# Mutating a minibinder against TrbC

The target is TrbC, the type-F conjugative transfer system pilin assembly protein.

Target sequence: MKKSLVPLFAGITAVMNVQAQGLQVDSTVNETAYFLSASVPEKDLAMLMKAAEEHDIPVYFRGLISDSMEKTAKYIMYMVTTYRVKGIQIDPVRFDRYGVKQVPALVKKCGDRFDIVYGNIALKQAIEMINTRGECNFTE

Starting binder sequence: QKKELRKIFKDYLEDNDDDEEDVKDILKLMELFLKVADKQGLKGVPLPSGSEIILEDKDGTEIHFQ

Co-folded model of the target and the binder:
């Protein structure tokens, strides 16, 4: 009687184990990512993007401004040419992965855990907050 | 949308064809946006900005700073 249920539990456990281990196995990749958008005033945005470049931290935008590919392309091109910012990427999947709710947001992922700092503060200060109060303090 | 994108990038490249770094950056942006134009389900509303400084972990536990 007890052995007739073992195959079903093993099958269900194996499927859940693979999915859970798959989600947690990606935890071998550490990542630091900076999330920004056009809702940040443009001079502040440029300054934050240059700080991210100095720290070798990729900058991600969620997607389209006003549901317009044209407006978004024009805005980002304006920022690149006016302020000489670099390294812009558009990645809504990363926003969803970390549950980013507002910008600016600095994410530091260590294993299967991560910290997010929200707020309009200098990138150096956001890094320092994670390194002193976060779970992902992998400086050094 | 792709036709408008190509015109936008083409016009800019012609205006900046003497600057090697600008041409490289604009070409990368064009590639990015052409790929984005093929995708569906992108949200069009930018995320709000906030002045409150919050540290949050994976479980949603928050520390608020003032």
């Amino acid at each position: 009687m007890k052995k007739s249920l073992v195959p079903l539990f093993a099958g269900i456990t194996a499927v859940m184990n693979v999915q859970a281990q798959g989600l947690q196995v990606d935890s071998t990749v550490n990542e630091t990512a900076y999330f920004l958008s056009a809702s940040v005033p443009e001079k502040d945005l440029a300054m934050l993007m240059k700080a991210a470049e100095e720290h070798d931290i990729p900058v991600y935008f969620r997607g389209l401004i006003s549901d317009s590919m044209e407006k978004t392309a024009k805005y980002i091109m304006y920022m690149v040419t006016t302020y000489r910012v670099k390294g812009i990427q558009i990645d809504p999947v990363r926003f969803d992965r970390y549950g980013v709710k507002q910008v600016p947001a600095l994410v530091k992922k260590c294993g299967d855990r991560f910290d997010i700092v929200y707020g309009n503060i200098a990138l150096k200060q956001a890094i320092e907050m994670i390194n002193t109060r976060g779970e992902c303090n992998f400086t050094e | 949308q792709k036709k408008e994108l190509r015109k936008i990038f083409k016009d800019y490249l012609e205006d900046n064809d003497d600057d090697e770094e600008d041409v490289k950056d604009i070409l990368k942006l064009m590639e990015l946006f052409l790929k984005v134009a093929d995708k569906q389900g992108l949200k069009g509303v930018p995320l709000p900005s906030g002045s409150e400084i919050i540290l949050e972990d994976k479980d949603g536990t928050e520390i608020h700073f003032q």

Every structure and outcome here is a computational prediction, and none has been tested experimentally.

## Round 1: G50P

G50P, in a binder loop, is predicted to diminish binding and is dropped. Proline restricts a backbone that glycine leaves flexible, but neither version is placed reliably on the target, so contacts cannot explain the result.

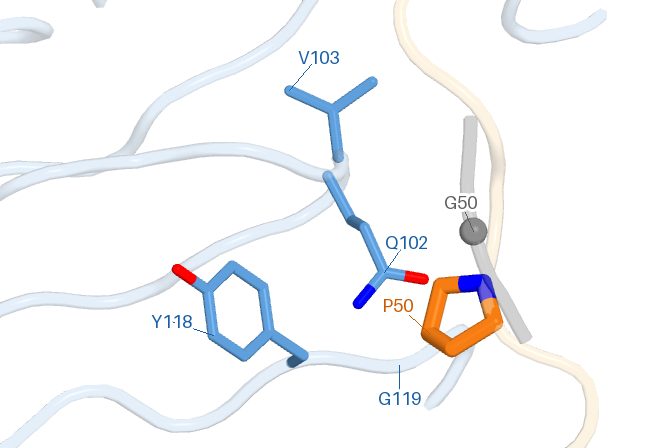
G50P near target Gln102, Val103 and Tyr118, with the old residue gray, the new one orange and the target blue. Throughout, dashed lines are the polar contacts of just the one model drawn; the text follows the consensus of the predictions, so the two can differ.

## Round 2: D19L

The loop mutation D19L leaves predicted binding about the same. A negative charge gives way to a hydrophobic side chain, yet the binder's placement remains uncertain. The starting sequence stays as the working design.

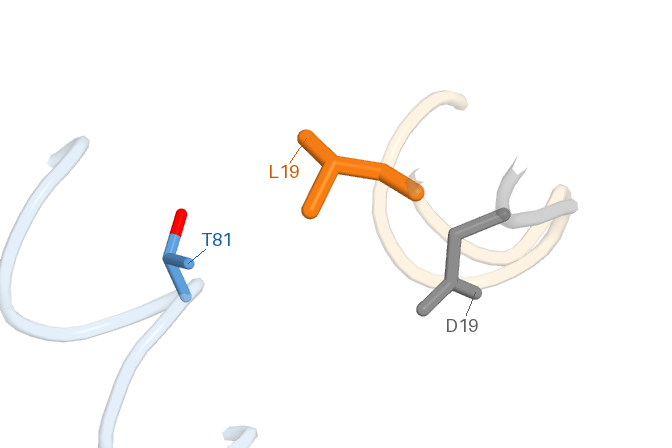
D19L near target Thr81, with the old binder superimposed on the new pose.

## Round 3: L32S

With L32S in its second helix, the design is expected to be a far stronger binder. It now has a well-defined position, with Ser32 resting against target Gln89 and Ile90 and hydrogen bonding to the Ile90 backbone. A small hydroxyl-bearing side chain probably suits this close approach, where leucine is bulky and cannot make the same bond. L32S enters the working design.

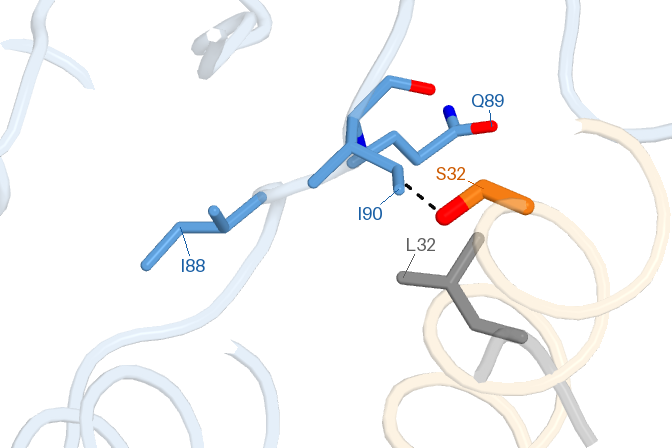
L32S beside target Ile88, Gln89 and Ile90.

## Round 4: Q1R and I53Q

Together, Q1R at the binder's N-terminus and I53Q in its first strand are computed to be highly unfavorable. Gln1 only grazes target Met69 and Glu70, whereas Ile53 lies against hydrophobic Ile121 and Met129. The variant no longer docks reliably. Making position 53 polar is the likelier cause, though neither mutation is tested alone. Both are discarded.

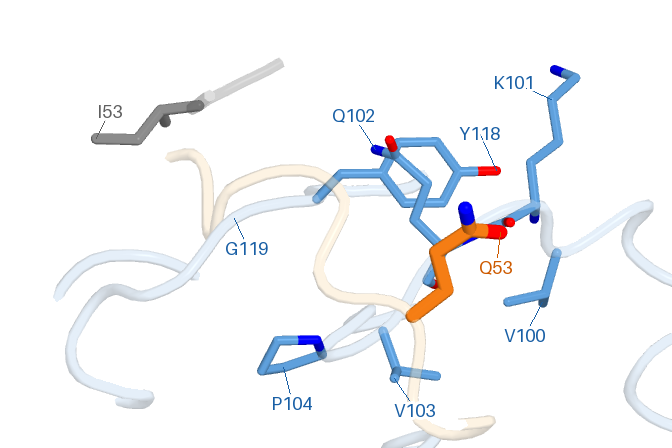
I53Q near target Val103, Pro104 and Tyr118, with the variant superimposed on the earlier pose.

## Round 5: D18L and G44D

The modelled interaction gets stronger with the loop mutations D18L and G44D, and both are kept. Binder position 18 has no lasting target contact before or after. Gly44 makes a backbone hydrogen bond with target Leu64, while Asp44 bonds to target Ser37 and Ser39 and sits against Gly63.

Neighboring contacts shift too. Binder Leu42 takes over the Leu64 bond and Lys43 gains a backbone bond to target Arg62, while binder Leu47 loses its bonds to the two serines. Serine hydroxyls are good partners for a carboxylate, but the gain cannot be assigned to either mutation alone.

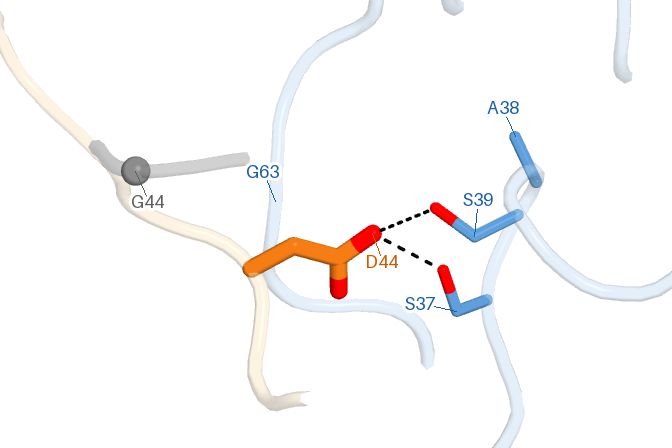
G44D with target Ser37, Ser39 and Gly63, the old binder overlaid on the new pose.

## Round 6: D22I

D22I, in the second helix, is predicted to boost binding and joins the working design. Asp22 forms a salt bridge with target Lys86; Ile22 instead nestles against Val80, Arg84 and Lys86. Arginine and lysine have long nonpolar stems, which may explain why a hydrophobic residue suits this charged patch. Binder Tyr12 also gains hydrogen bonds to target Met77 and Thr81, and binder Leu18 now reaches Thr81.

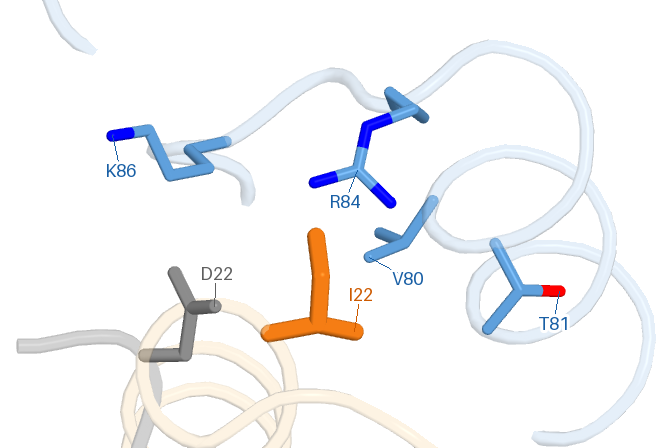
D22I among target Val80, Thr81, Arg84 and Lys86.

## Round 7: K43Y

The loop mutation K43Y is computed to be unfavorable and is set aside. The Lys43 backbone hydrogen bonds to target Arg62, but Tyr43 merely brushes Arg62 and Leu64. Next door, binder Asp44 loses its bonds to target Ser37 and Gly63, suggesting that the ring changes how the loop sits.

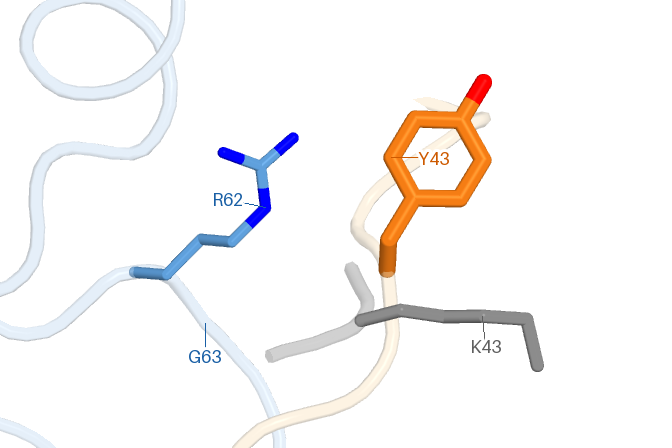
K43Y beside target Arg62 and Gly63.

## Round 8: K43L

K43L makes the modelled interaction much weaker, so lysine stays. Leu43 trades the bond to target Arg62 for a backbone bond with Gly63, while binder Leu42 and Asp44 lose bonds to target Leu64, Ser37 and Gly63. Both replacements suggest that a side chain can matter through loop shape, even when the backbone makes the contact.

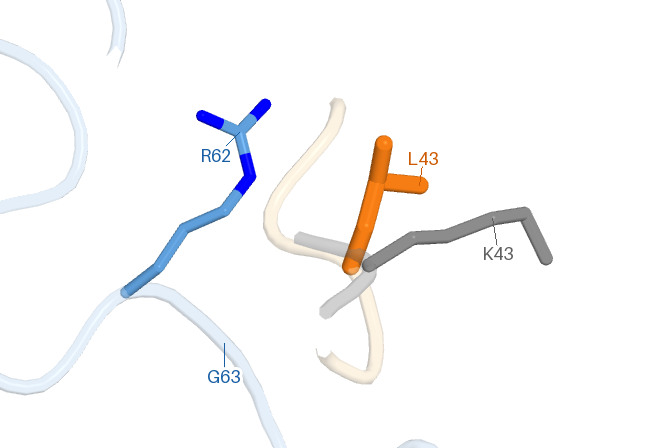
K43L beside target Arg62 and Gly63.

## Round 9: L47G

Further along this loop, L47G is expected to give a weaker binder and is not kept. Leu47 rests on target Ser39 and Val103, which glycine scarcely reaches. Lost packing and a looser backbone may both contribute, and binder Asp44 again loses its bond to target Gly63.

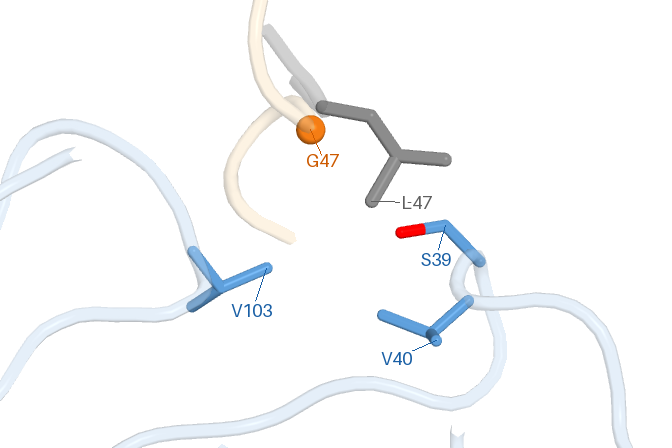
L47G near target Ser39, Val40 and Val103.

## Round 10: K3E and I63T

Predicted binding hardly changes with K3E in the first helix and I63T in the second strand. Binder position 3 has no persistent target contact in either form, and Thr63 gives up only glancing contacts with target Ile12, Ala14 and Arg133. Both positions appear peripheral, and the working design is unchanged.

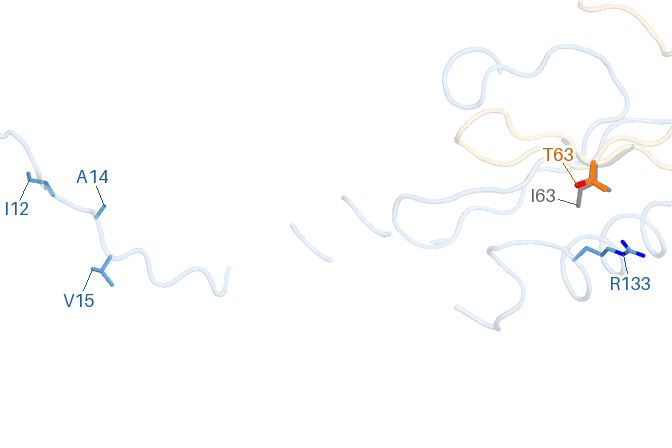
I63T near target Ile12, Ala14, Val15 and Arg133.

## Round 11: I54H

I54H, in the first strand, is predicted to diminish binding sharply and is rejected. Both residues lie against target Tyr118 and pair with its backbone, so local contacts do not explain the drop. Binder Lys43 and Asp44 lose hydrogen bonds to the target, perhaps because histidine supports the strand and nearby loop less well than β-branched isoleucine.

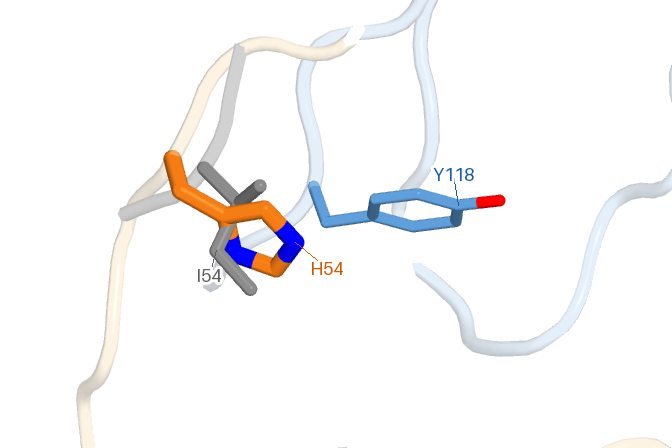
I54H beside target Tyr118.

## Round 12: D25Y

The modelled interaction gets weaker with D25Y in the second helix, so aspartate remains. Tyr25 still touches target Lys86 but lacks Asp25's hydrogen bond to the Gly87 backbone, and binder Ile26 loses contact with target Val80. A short carboxylate seems better shaped for this backbone site than a long aromatic side chain.

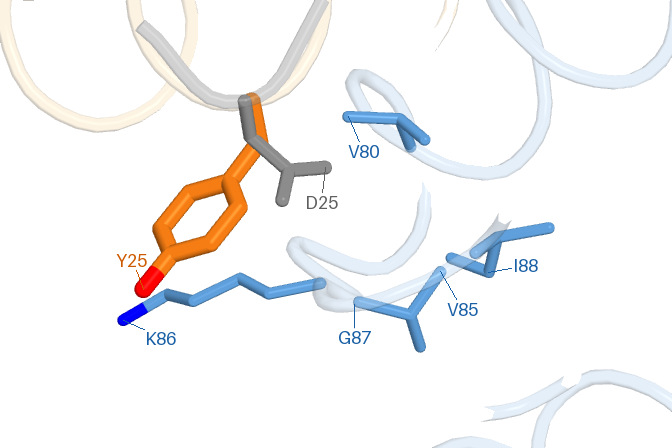
D25Y near target Val80, Lys86 and Gly87.

## Round 13: L29Y

One helical turn on, L29Y is computed to be strongly unfavorable and is dropped. Leu29 contacts target Ile76, and Tyr29 reaches Met77 as well. However, binder Tyr12 and Leu18 lose their packing against target Thr81, and the salt bridge to target Lys86 shifts from binder Glu21 to Asp25. The larger ring may be displacing the helices.

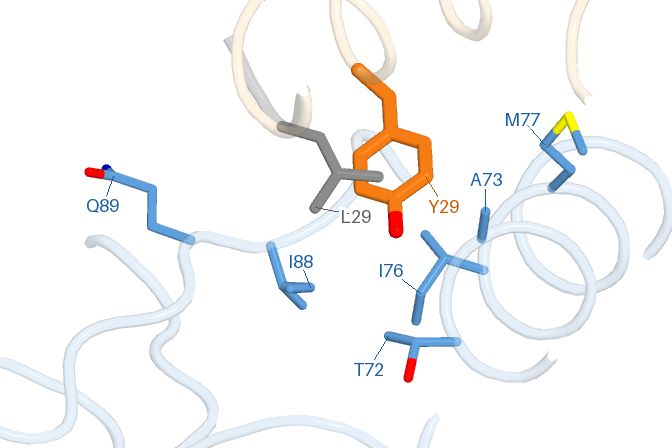
L29Y near target Ala73, Ile76 and Met77.

## Round 14: F33V and K39S

Combining F33V in the second helix with K39S in the following loop is expected to give a much weaker binder. Phe33 spans target Met69, Thr72, Ala73, Ile76 and Ile90, of which valine retains only Ile90. Ser39 loses a faint contact with target Pro92. Underfilling the largely hydrophobic patch is the plausible cause, although the two effects are not separated. Neither mutation is kept.

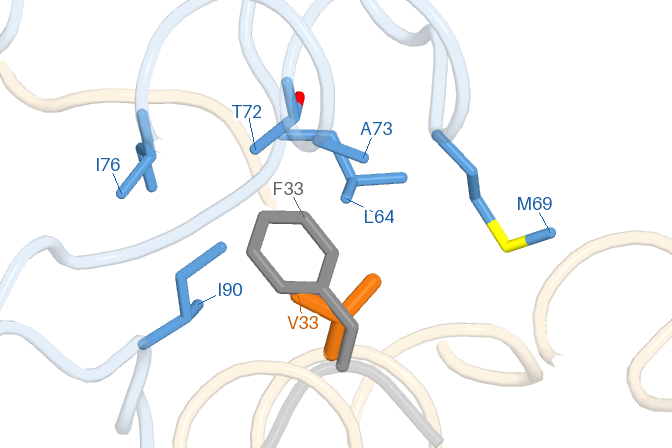
F33V among target Met69, Thr72, Ala73, Ile76 and Ile90.

## Round 15: I22L

I22L is computed to be roughly neutral. Leucine keeps the second helix in contact with target Arg84 and Lys86, though it misses Val80. The site appears to tolerate either aliphatic shape, and the working design retains isoleucine.

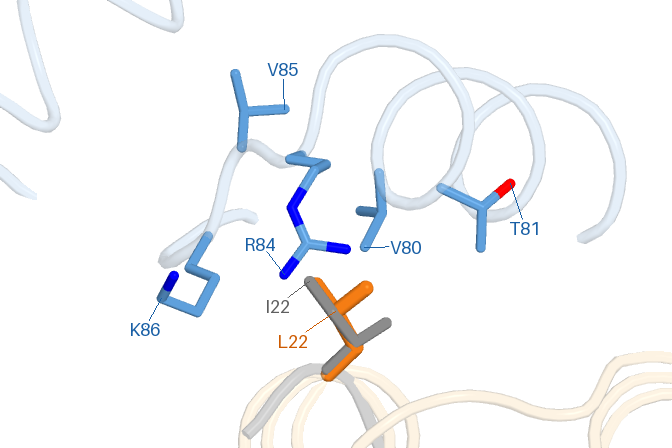
I22L near target Val80, Arg84 and Lys86.

## Round 16: L29F

L29F is predicted to diminish binding greatly, so leucine stays. Phe29 adds target Ala73 and Ile90 to leucine's Ile76 contact, but binder Ser32 loses its packing against Ile90, as does binder Phe33 against Ile76. Since phenylalanine and tyrosine both fare badly, ring bulk is a likelier problem than tyrosine's hydroxyl.

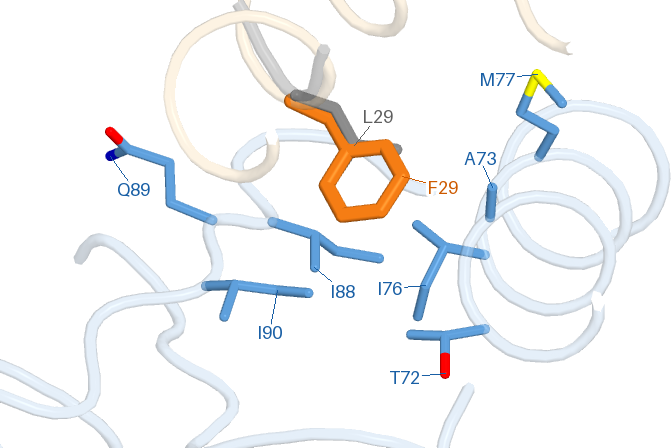
L29F among target Ala73, Ile76 and Ile90.

## Round 17: E56M

With E56M in the first strand, the modelled interaction gets weaker, and the mutation is discarded. Methionine preserves the backbone pairing with target Ile116 and the contact with Tyr118, but cannot replace glutamate's salt bridge to target Lys101. The lost charge probably matters, though binder Asp44 also loses its bond to target Gly63.

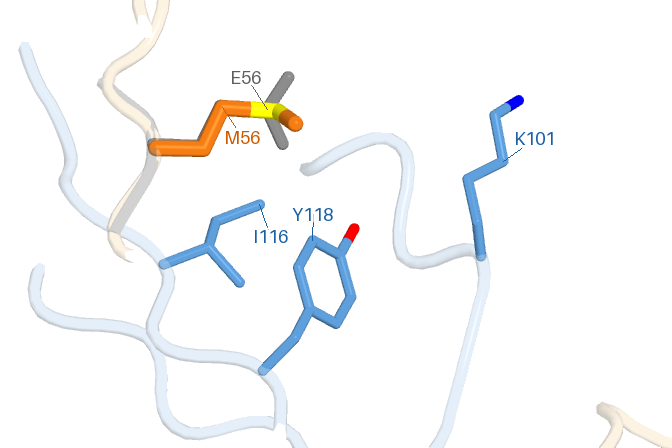
E56M beside target Lys101, Ile116 and Tyr118.

## The resulting design

The best design carries D18L, D22I, L32S and G44D. It is expected to be a far stronger binder than the starting sequence, and its interface is modelled with confidence.

Final sequence: QKKELRKIFKDYLEDNDLDEEIVKDILKLMESFLKVADKQGLKDVPLPSGSEIILEDKDGTEIHFQ

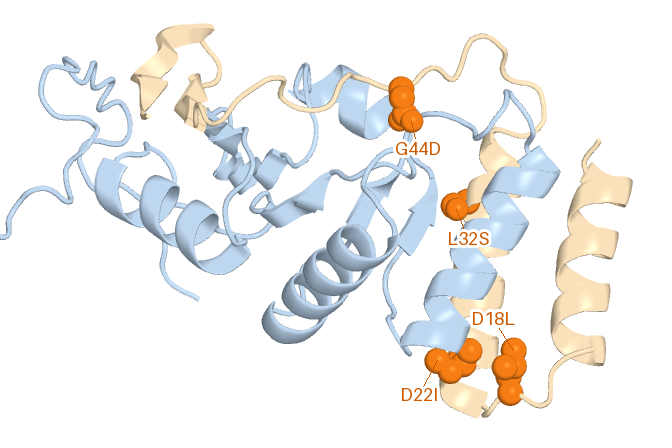
The whole complex, with TrbC pale blue, the binder pale orange and the mutated side chains as orange spheres.

## What TrbC wants from a binder

Along the binder's second helix, the predictions favor closely fitted side chains: isoleucine or leucine at 22, aspartate at 25 and serine at 32 for the backbones of target Gly87 and Ile90, and leucine at 29 against target Ile76. A large hydrophobic residue at 33 is probably important too. From the first helix, Phe9 and Tyr12 cover target Met77, though neither is varied.

In the binder's long loop, the favored set is Lys43, Leu47 and, on the evidence of a paired mutation, Asp44 facing target Ser37 and Gly63. The first strand does best with Ile54 against target Tyr118, an acidic residue at 56 for target Lys101, and probably a hydrophobic residue at 53.

The predictions argue against aromatic rings at binder position 29, tyrosine at 25, leucine at 32, tyrosine or leucine at 43, glycine at 47, histidine at 54 and methionine at 56. They favor side chains that fit their own site while leaving their neighbors' packing and hydrogen bonds intact.